# A nanobody against a PucR helix-turn-helix domain

The starting design was a nanobody modelled against a helical patch of a PucR C-terminal helix-turn-helix domain-containing protein from Mycobacteriales. All structures and binding changes here were predicted by computation, not observed in experiments.

Target: MLDTLGPLASDTANDARLRETLRVFLQAGSSYTAAAEKLLLHPNSVRYRVNRAIERRARPIGEDRLEVELALLACKHFQQAVLQAG

Starting nanobody: QVQLVESGGGLVQAGGTLKLSCAASGSSFDILIMAWYRQAPGKQRELVASITIDDSTNYADSVKGRFTISKDNAENTLYLRMNSLKPEDTAVYYCKAYMVPRRRLVSYWGQGTQVTVSS

This is the structural model for those sequences.
């Protein structure tokens, strides 16, 4: 889990915002406009946060997409039990 | 630990329909993602469809519009309804469950069920 998200798994308000944006983006088929509609944000804001999330994770999302989605879902559903102190 | 048992495979003519089931039993940990994979003879195992605990679904391009993934949380059962079957869909179909007991990302495979589509 933590190895999958790296610092993005931190229990901070900023990382939580990045995780939520990335999660919605991936669920929306990697569409900035679809994610922006769900998040009530401008697509440019979604692009910025997704890029920051990928940078915070320190590697791109490729063949491990389901593992990344799994880790993001774990953070959402189990919060303190899986987050690292920030 | 989770055990996964697939069923519903069989022989069907091209254009036909099958519904696969995958019954999950065992551990009390929540399953966050369930997926169907398939492997044709001489080919690599490939992702067919996935569904998350939040009911978000994704499909391989080769099955979009023909296959539907769904789940029944009360029965801990994953389904794959396959319409408009083609000979190219012939494969062993595997269920996979993803979960995070004690902060560890783990997954479990079923034993597979054979689907054969004749022309």

Numbering runs sequentially along each chain and follows no antibody scheme. The binder's CDR1 residues Leu32 and Ile33 lay along a largely hydrophobic stretch of the target, from Leu66 to Phe78. In CDR2, Asp54 paired with the target's Lys76 and His77. From CDR3, Tyr98, Val100 and Leu105 converged on target Leu70, while Arg103 reached the loop at Ala81 and Val82. Each candidate was compared with the baseline, the best design up to that point.

## Threonine 52 to valine, arginine 103 to threonine

This candidate brought a predicted loss of affinity, and the baseline stayed. Thr52 had rested on target Leu73, and Arg103 had hydrogen-bonded to the backbone of target Ala81. The candidate could not be placed reliably. Threonine may be too short to reach that loop, though either swap could be responsible.

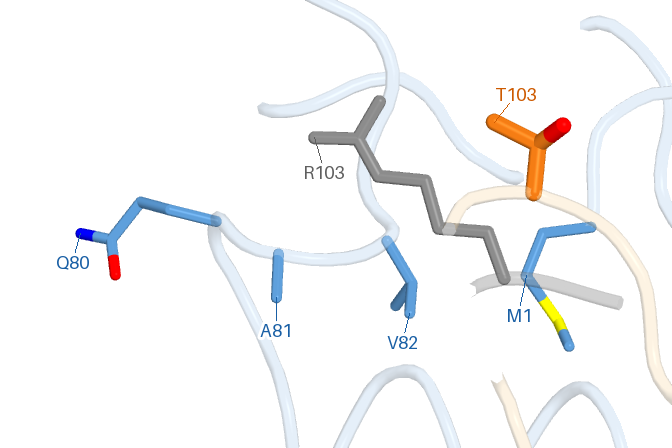
Arginine 103 to threonine near target Met1, Ala81 and Val82, with the old side chain gray, the new one orange and target residues blue. Only one of the repeated predictions is pictured each time, with dashes for its possible hydrogen bonds; the discussion ignores those that don't recur across predictions.

## Valine 100 to leucine, leucine 105 to isoleucine

These swaps seemed to diminish affinity in the model and were dropped. Val100 had sat among the target's Met1, Leu70, Ala74 and Phe78, with Leu105 sharing Met1 and Leu70. No dependable pose emerged. Both swaps preserved hydrophobicity, which suggests a problem of shape.

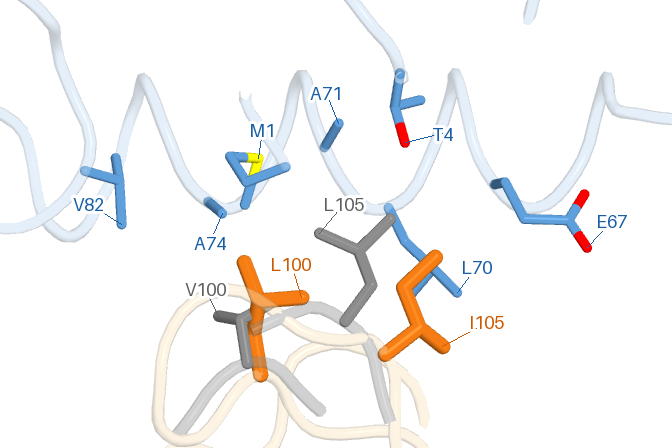
Valine 100 to leucine and leucine 105 to isoleucine near target Met1, Leu70 and Ala74.

## Isoleucine 31 to alanine, isoleucine 33 to leucine

Per the model, this pair probably enhanced recognition of the target, and it became the baseline. Position 31 made no stable contact either way, and Leu33 kept only target Leu70 from isoleucine's broader footprint. Elsewhere, binder Ile53 reached Phe78, Arg103 formed a backbone hydrogen bond with Met1, and Arg104 made a salt bridge with Asp3. The benefit may have come from the loops settling differently.

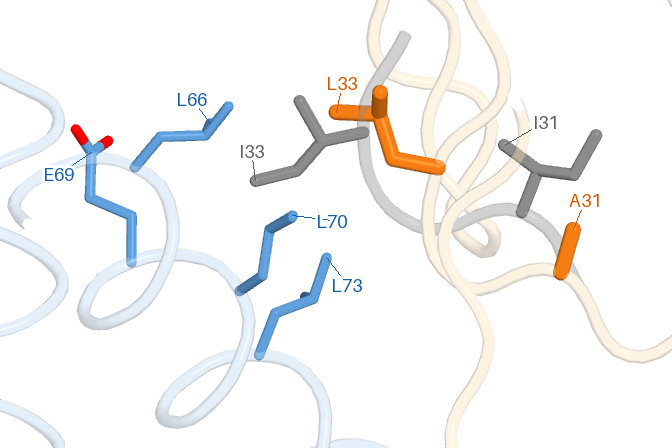
Isoleucine 31 to alanine and isoleucine 33 to leucine, with target Leu66, Glu69, Leu70 and Leu73.

## Tyrosine 98 to phenylalanine, arginine 103 to tyrosine

From what the model said, these swaps likely diminished binding sharply, and neither was kept. Tyr98 had covered target Leu66 and Leu70, while Arg103 had linked Met1 with the Ala81 loop. The candidate's placement was uncertain. Phenylalanine removes only a hydroxyl, so losing arginine's flexible, hydrogen-bonding side chain is the likelier, though unproven, cause.

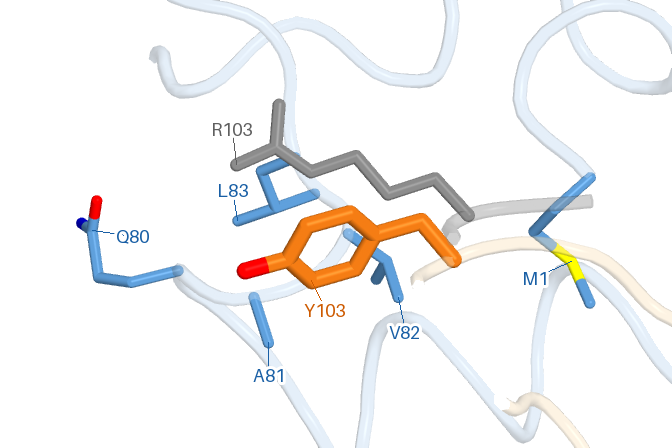
Arginine 103 to tyrosine near target Met1, Ala81 and Val82.

## Aspartate 54 to asparagine, leucine 105 to valine

As for this pair, the binder ended up with worse predicted binding, so the baseline held. Neutral Asn54 lost the salt bridge to target Lys76 and the hydrogen bond to His77, which it now only grazed. The shorter Val105 kept Leu70 but lost Glu67. Binder Arg104 also released Asp3. Both lost charge pairing and reduced packing plausibly contributed.

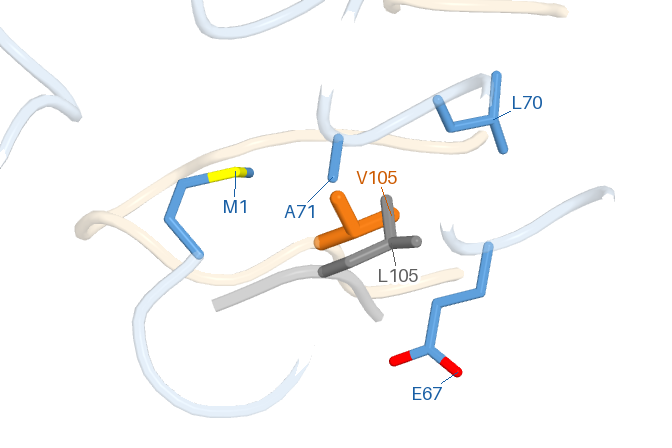
Leucine 105 to valine near target Met1, Glu67, Leu70 and Ala71.

## Aspartate 54 to tyrosine, leucine 105 to phenylalanine

The result was a large predicted affinity loss, and the candidate was set aside. Tyr54 still hydrogen-bonded to target His77 and lay against Leu73 and Lys76, but could form no salt bridge. Phe105 touched only Leu70. Binder Leu32 lost Leu70, Ile53 lost Phe78, and Arg103 lost its bond to Met1, suggesting that the added bulk disturbed the wider fit.

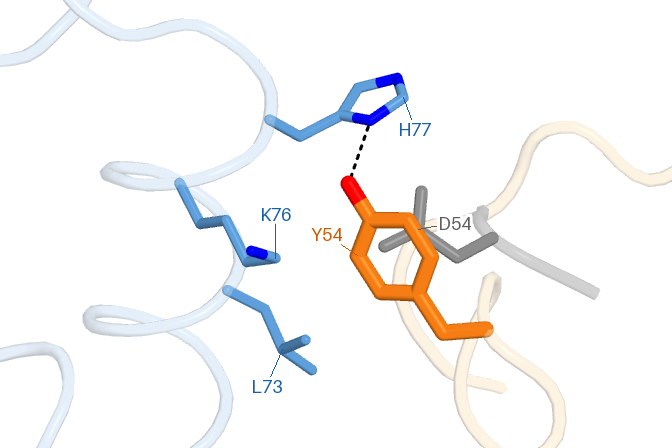
Aspartate 54 to tyrosine beside target Leu73, Lys76 and His77.

## Leucine 32 to aspartate, aspartate 54 to glutamine

These swaps seemed to diminish predicted affinity greatly and were discarded. Leu32 had nestled among target Leu70, Leu73, Ala74 and Phe78, where a carboxylate would be costly to bury. Glutamine also removed the charge facing Lys76. With no trustworthy pose, both explanations remained inferences.

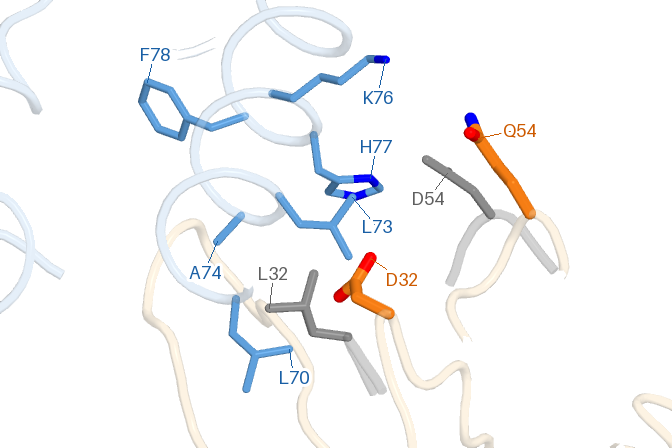
Leucine 32 to aspartate and aspartate 54 to glutamine, with target Leu70, Leu73, Lys76, His77 and Phe78.

## Isoleucine 53 to arginine, arginine 104 to tyrosine

Per the model, this pair probably impaired recognition severely, and the baseline stood. Ile53 had contacted target Leu73, His77 and Phe78, and Arg104 had paired with Asp3. No convincing complex was found. A long cation may suit that mostly nonpolar surface poorly, and tyrosine cannot replace a salt bridge.

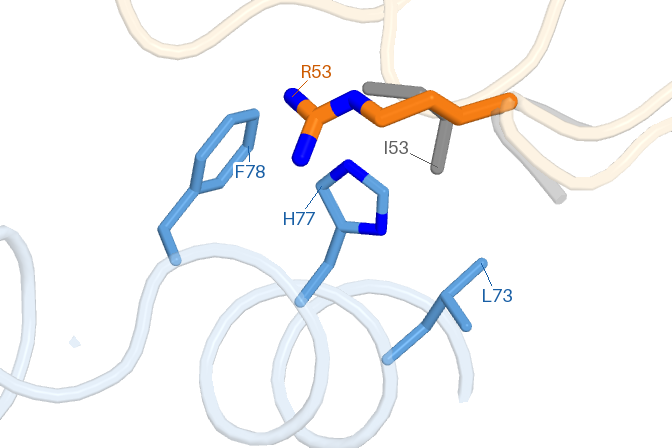
Isoleucine 53 to arginine, overlaid on the earlier design's pose, near target Leu73, His77 and Phe78.

## Aspartate 30 to valine, tyrosine 98 to isoleucine

From what the model said, these swaps likely had little effect on binding, and they were not adopted. Val30 touched target Phe78 as aspartate had, while Ile98 kept Leu70 but lost Leu66. Binder Leu105 gained Met1, and Asp54 lost its salt bridge to Lys76. The changes may have offset each other.

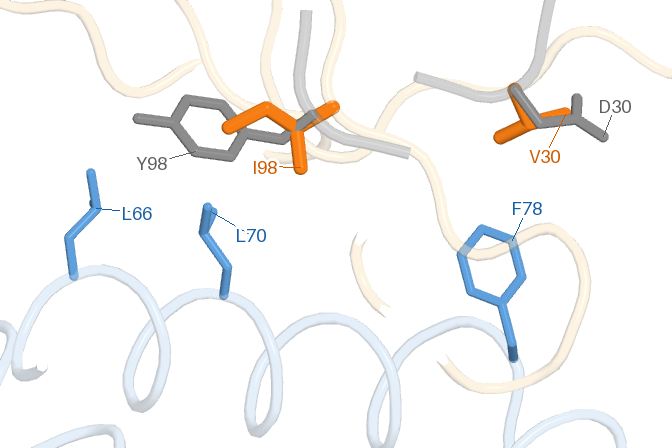
Aspartate 30 to valine and tyrosine 98 to isoleucine, with target Leu66, Leu70 and Phe78.

## Leucine 32 to proline, arginine 103 to glycine

With this pair, the binder ended up binding far worse in the model, and it was dropped. No reliable pose remained. Proline constrains the backbone and lacks leucine's reach toward target Leu70 and Phe78, while glycine offers no side chain to the Ala81 loop. Either could have undone the interface.

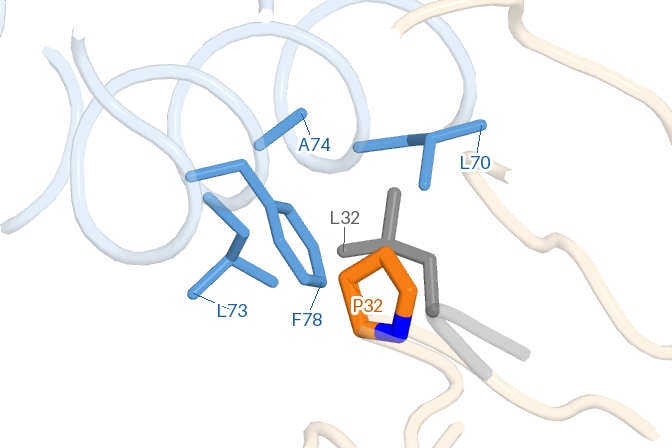
Leucine 32 to proline near target Leu70, Leu73, Ala74 and Phe78.

## Threonine 52 to asparagine, serine 56 to valine

This candidate brought a predicted affinity gain and became the baseline. Asn52 stayed against target Leu73. Val56 packed against Gln27, where serine had made no steady contact in the outgoing baseline, so its added nonpolar surface may have helped. The gain came even though binder Ile53 left Phe78 and Arg104 lost its Asp3 salt bridge.

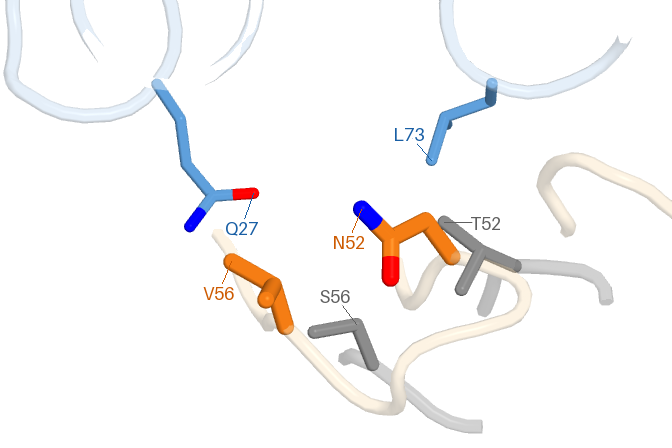
Threonine 52 to asparagine and serine 56 to valine, with target Gln27 and Leu73.

## Leucine 32 to tyrosine, leucine 105 to threonine

These swaps seemed to cut modelled affinity steeply and were not kept. Tyr32 lost target Leu73 and Ala74 and gained His77, while Thr105 traded Glu67 for Met1. The binder shifted, bringing its Leu33, Tyr37 and Leu47 onto target Leu66. The ring may have been too large for leucine's niche, and threonine brought a hydroxyl to a hydrophobic surface.

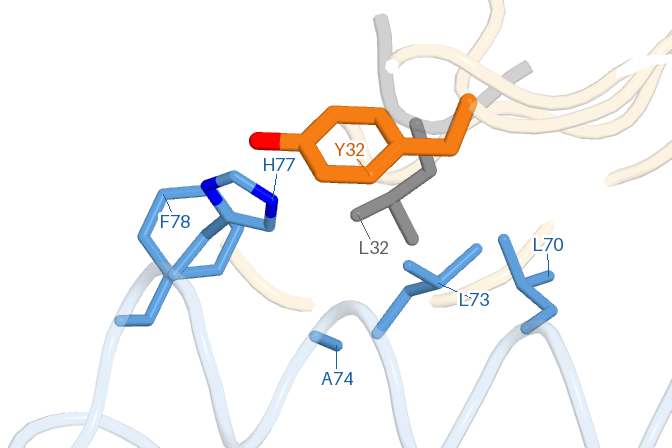
Leucine 32 to tyrosine near target Leu70, Leu73, Ala74, His77 and Phe78.

## Methionine 34 to leucine, proline 101 to glutamate

Per the model, this pair probably enhanced recognition, and both swaps were carried forward. Neither position held a stable target contact before or after, although binder Leu105 gained target Ala71. The contacts did little to explain the result. An indirect effect on loop shape is possible.

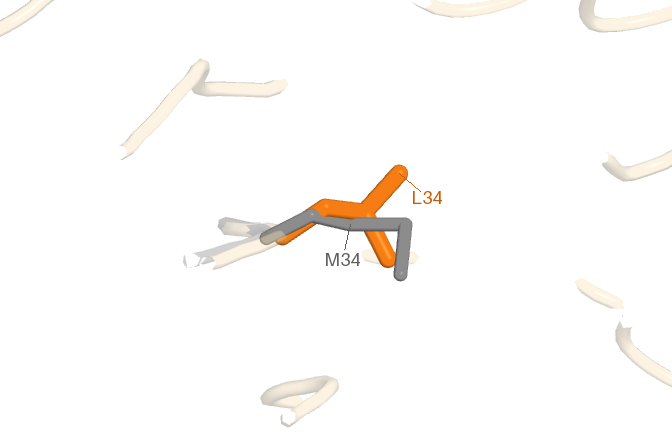
Methionine 34 to leucine, with no target residue close enough to be drawn.

## Leucine 32 to arginine, isoleucine 53 to valine

From what the model said, these swaps likely diminished binding drastically, leaving the baseline in place. The candidate had no credible pose. Arginine put a long, charged side chain where leucine had fitted among target Leu70, Leu73, Ala74 and Phe78. That looks more disruptive than trimming Ile53 beside Leu73 and His77, but the two were not separated.

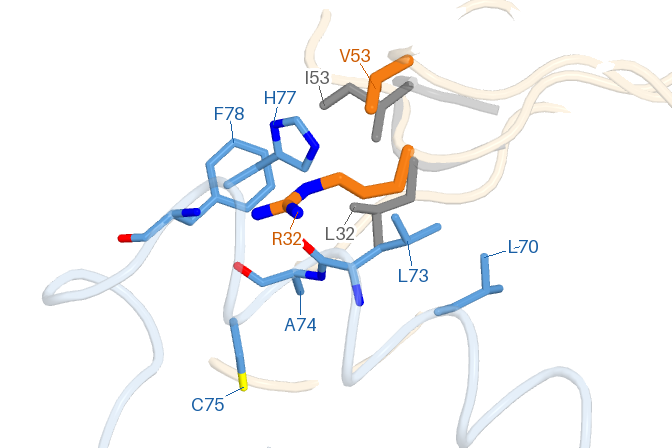
Leucine 32 to arginine and isoleucine 53 to valine, overlaid on the earlier design's pose, near target Leu70, Leu73, His77 and Phe78.

## Phenylalanine 29 to alanine, leucine 105 to isoleucine

As for this pair, the binder ended up with better predicted binding, giving a new baseline. Position 29 had no lasting target contact in either form. Ile105 kept target Met1, Leu70 and Ala71 but lost Glu67, and binder Val100 lost Met1, so the contacts did not explain the gain. Isoleucine's acceptance here cast suspicion on Leu100 in their earlier pairing, although the baseline had since changed.

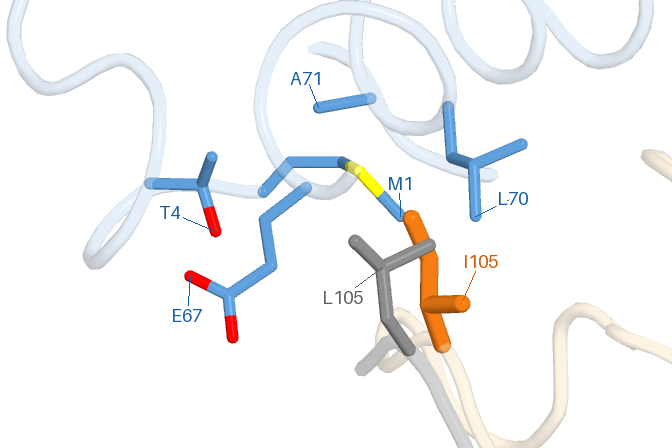
Leucine 105 to isoleucine near target Met1, Glu67, Leu70 and Ala71.

## Asparagine 52 to methionine, isoleucine 53 to tyrosine

The prediction was a loss of affinity, and the baseline stayed. Met52 remained on target Leu73, and Tyr53 added Phe78 to its His77 contact. However, binder Asp54 lost its bonds to Lys76 and His77, and Asp30 left Phe78. The bulkier neighbors may have pulled Asp54 out of position.

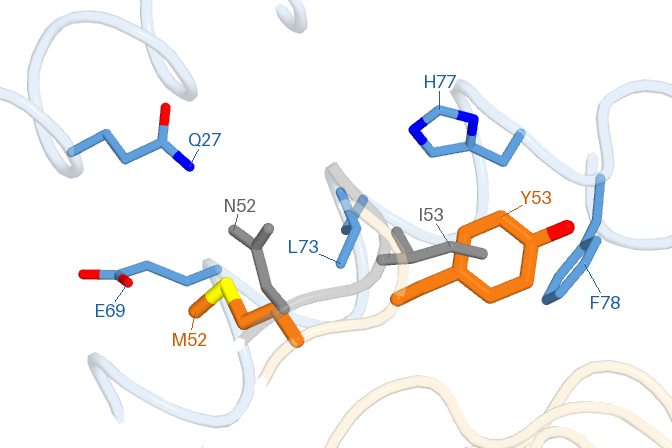
Asparagine 52 to methionine and isoleucine 53 to tyrosine near target Leu73, His77 and Phe78.

## Leucine 32 to phenylalanine, isoleucine 105 to threonine

These swaps seemed to diminish affinity heavily in the model and were discarded. Phe32 exchanged target Ala74 for His77, Thr105 lost Ala71, and binder Asp30 left Phe78. A new hydrogen bond from binder Asn58 to the backbone of Gln27 did not compensate. Both swaps may have loosened the fit against the small alanines.

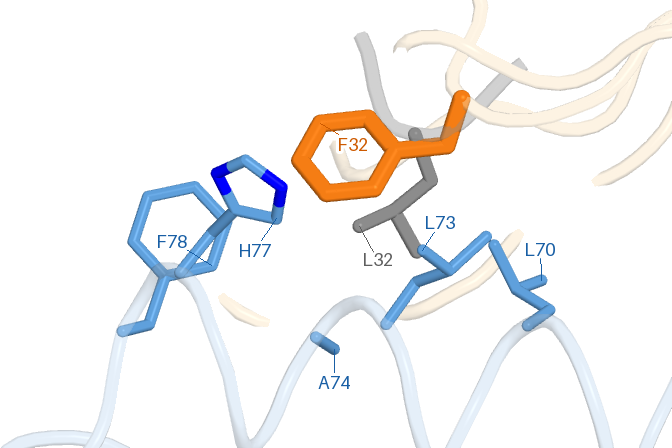
Leucine 32 to phenylalanine near target Leu70, Leu73, Ala74, His77 and Phe78.

## Leucine 32 to phenylalanine, aspartate 54 to tyrosine

Per the model, this pair probably impaired recognition greatly, and it was not retained. This time Phe32 kept all of leucine's partners and added target His77. Tyr54 hydrogen-bonded to His77 but lost Lys76. Binder Val100 regained Met1, while Asp30 left Phe78 and Val56 left Gln27. Broader contact at position 32 evidently did not ensure a better fit.

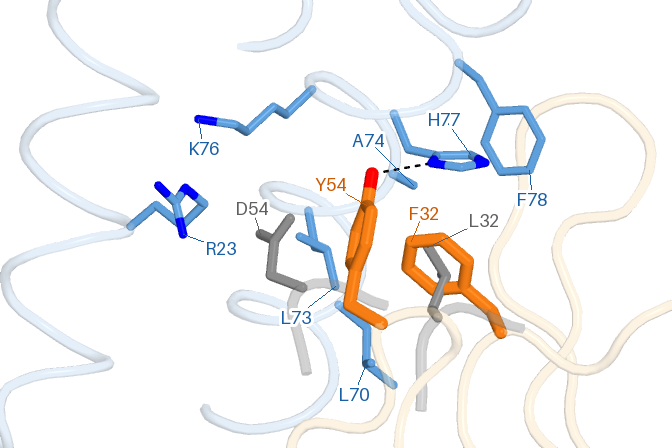
Leucine 32 to phenylalanine and aspartate 54 to tyrosine, with target Leu73, Ala74, Lys76, His77 and Phe78.

## Asparagine 52 to leucine, arginine 104 to leucine

From what the model said, these swaps likely diminished binding, so the baseline held. Leu52 stayed on target Leu73, and position 104 still only brushed Met1. Binder Ile53 gained Leu73 and Phe78, but Asp30 left Phe78 and Asp54 lost its bonds to Lys76 and His77. As with methionine, a larger hydrophobic residue at 52 may have unsettled CDR2.

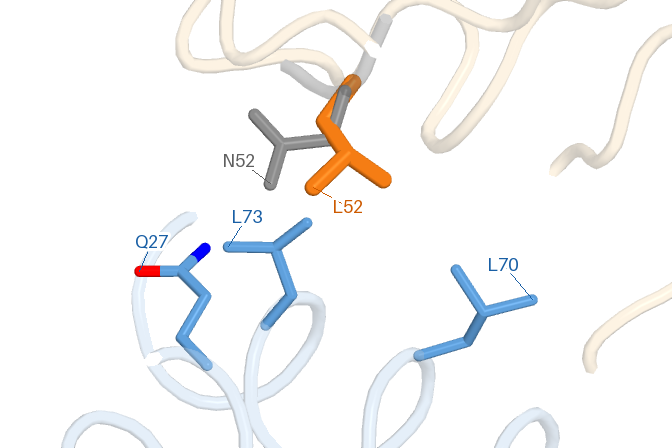
Asparagine 52 to leucine near target Gln27, Leu70 and Leu73.

## The resulting design

The best design was the candidate that introduced Ala29 and Ile105, having inherited Ala31, Leu33, Leu34, Asn52, Val56 and Glu101. It was predicted to bind far better than the start, with a confidently modelled interface.

Final nanobody: QVQLVESGGGLVQAGGTLKLSCAASGSSADALLLAWYRQAPGKQRELVASINIDDVTNYADSVKGRFTISKDNAENTLYLRMNSLKPEDTAVYYCKAYMVERRRIVSYWGQGTQVTVSS

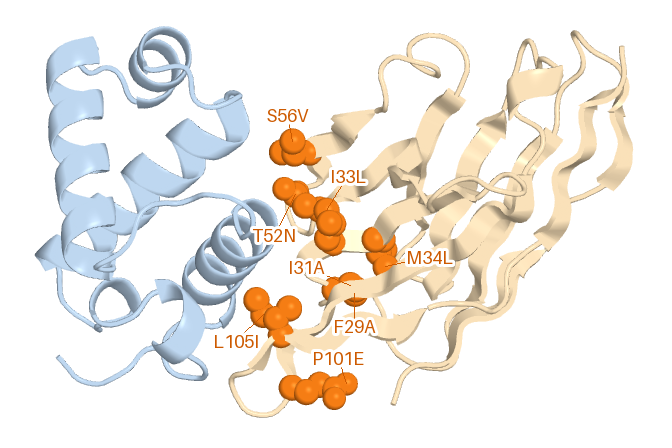
The whole final complex, with the target pale blue, the binder pale orange and side chains that differ from the start as orange spheres.

## What this target wants

Because swaps came in pairs, preferences at single positions are inferences. The predictions favored closely fitted aliphatic side chains on the target's Leu70, Leu73, Ala74 and Phe78. Binder Leu32 was central: every candidate that put a charge, proline or aromatic ring there fared far worse. Leu33, Tyr98, Val100 and Ile105 completed the patch. Position 105 suited leucine or isoleucine, while candidates with valine, threonine or phenylalanine there lost ground.

Around this patch, the predictions favored Asp54 facing target Lys76 and His77, and Arg103 reaching Met1 and the loop from Ala81 to Leu83. Every candidate replacing either did worse, although one that lost the Lys76 salt bridge indirectly held level. Arg104's salt bridge to Asp3 proved dispensable in the model.

In CDR2, the favored combination was a small polar residue at 52, isoleucine at 53 and valine at 56 against target Gln27. The predictions argued against added bulk at 52 and 53, and against pursuing extra packing at the expense of Asp54's polar bonds.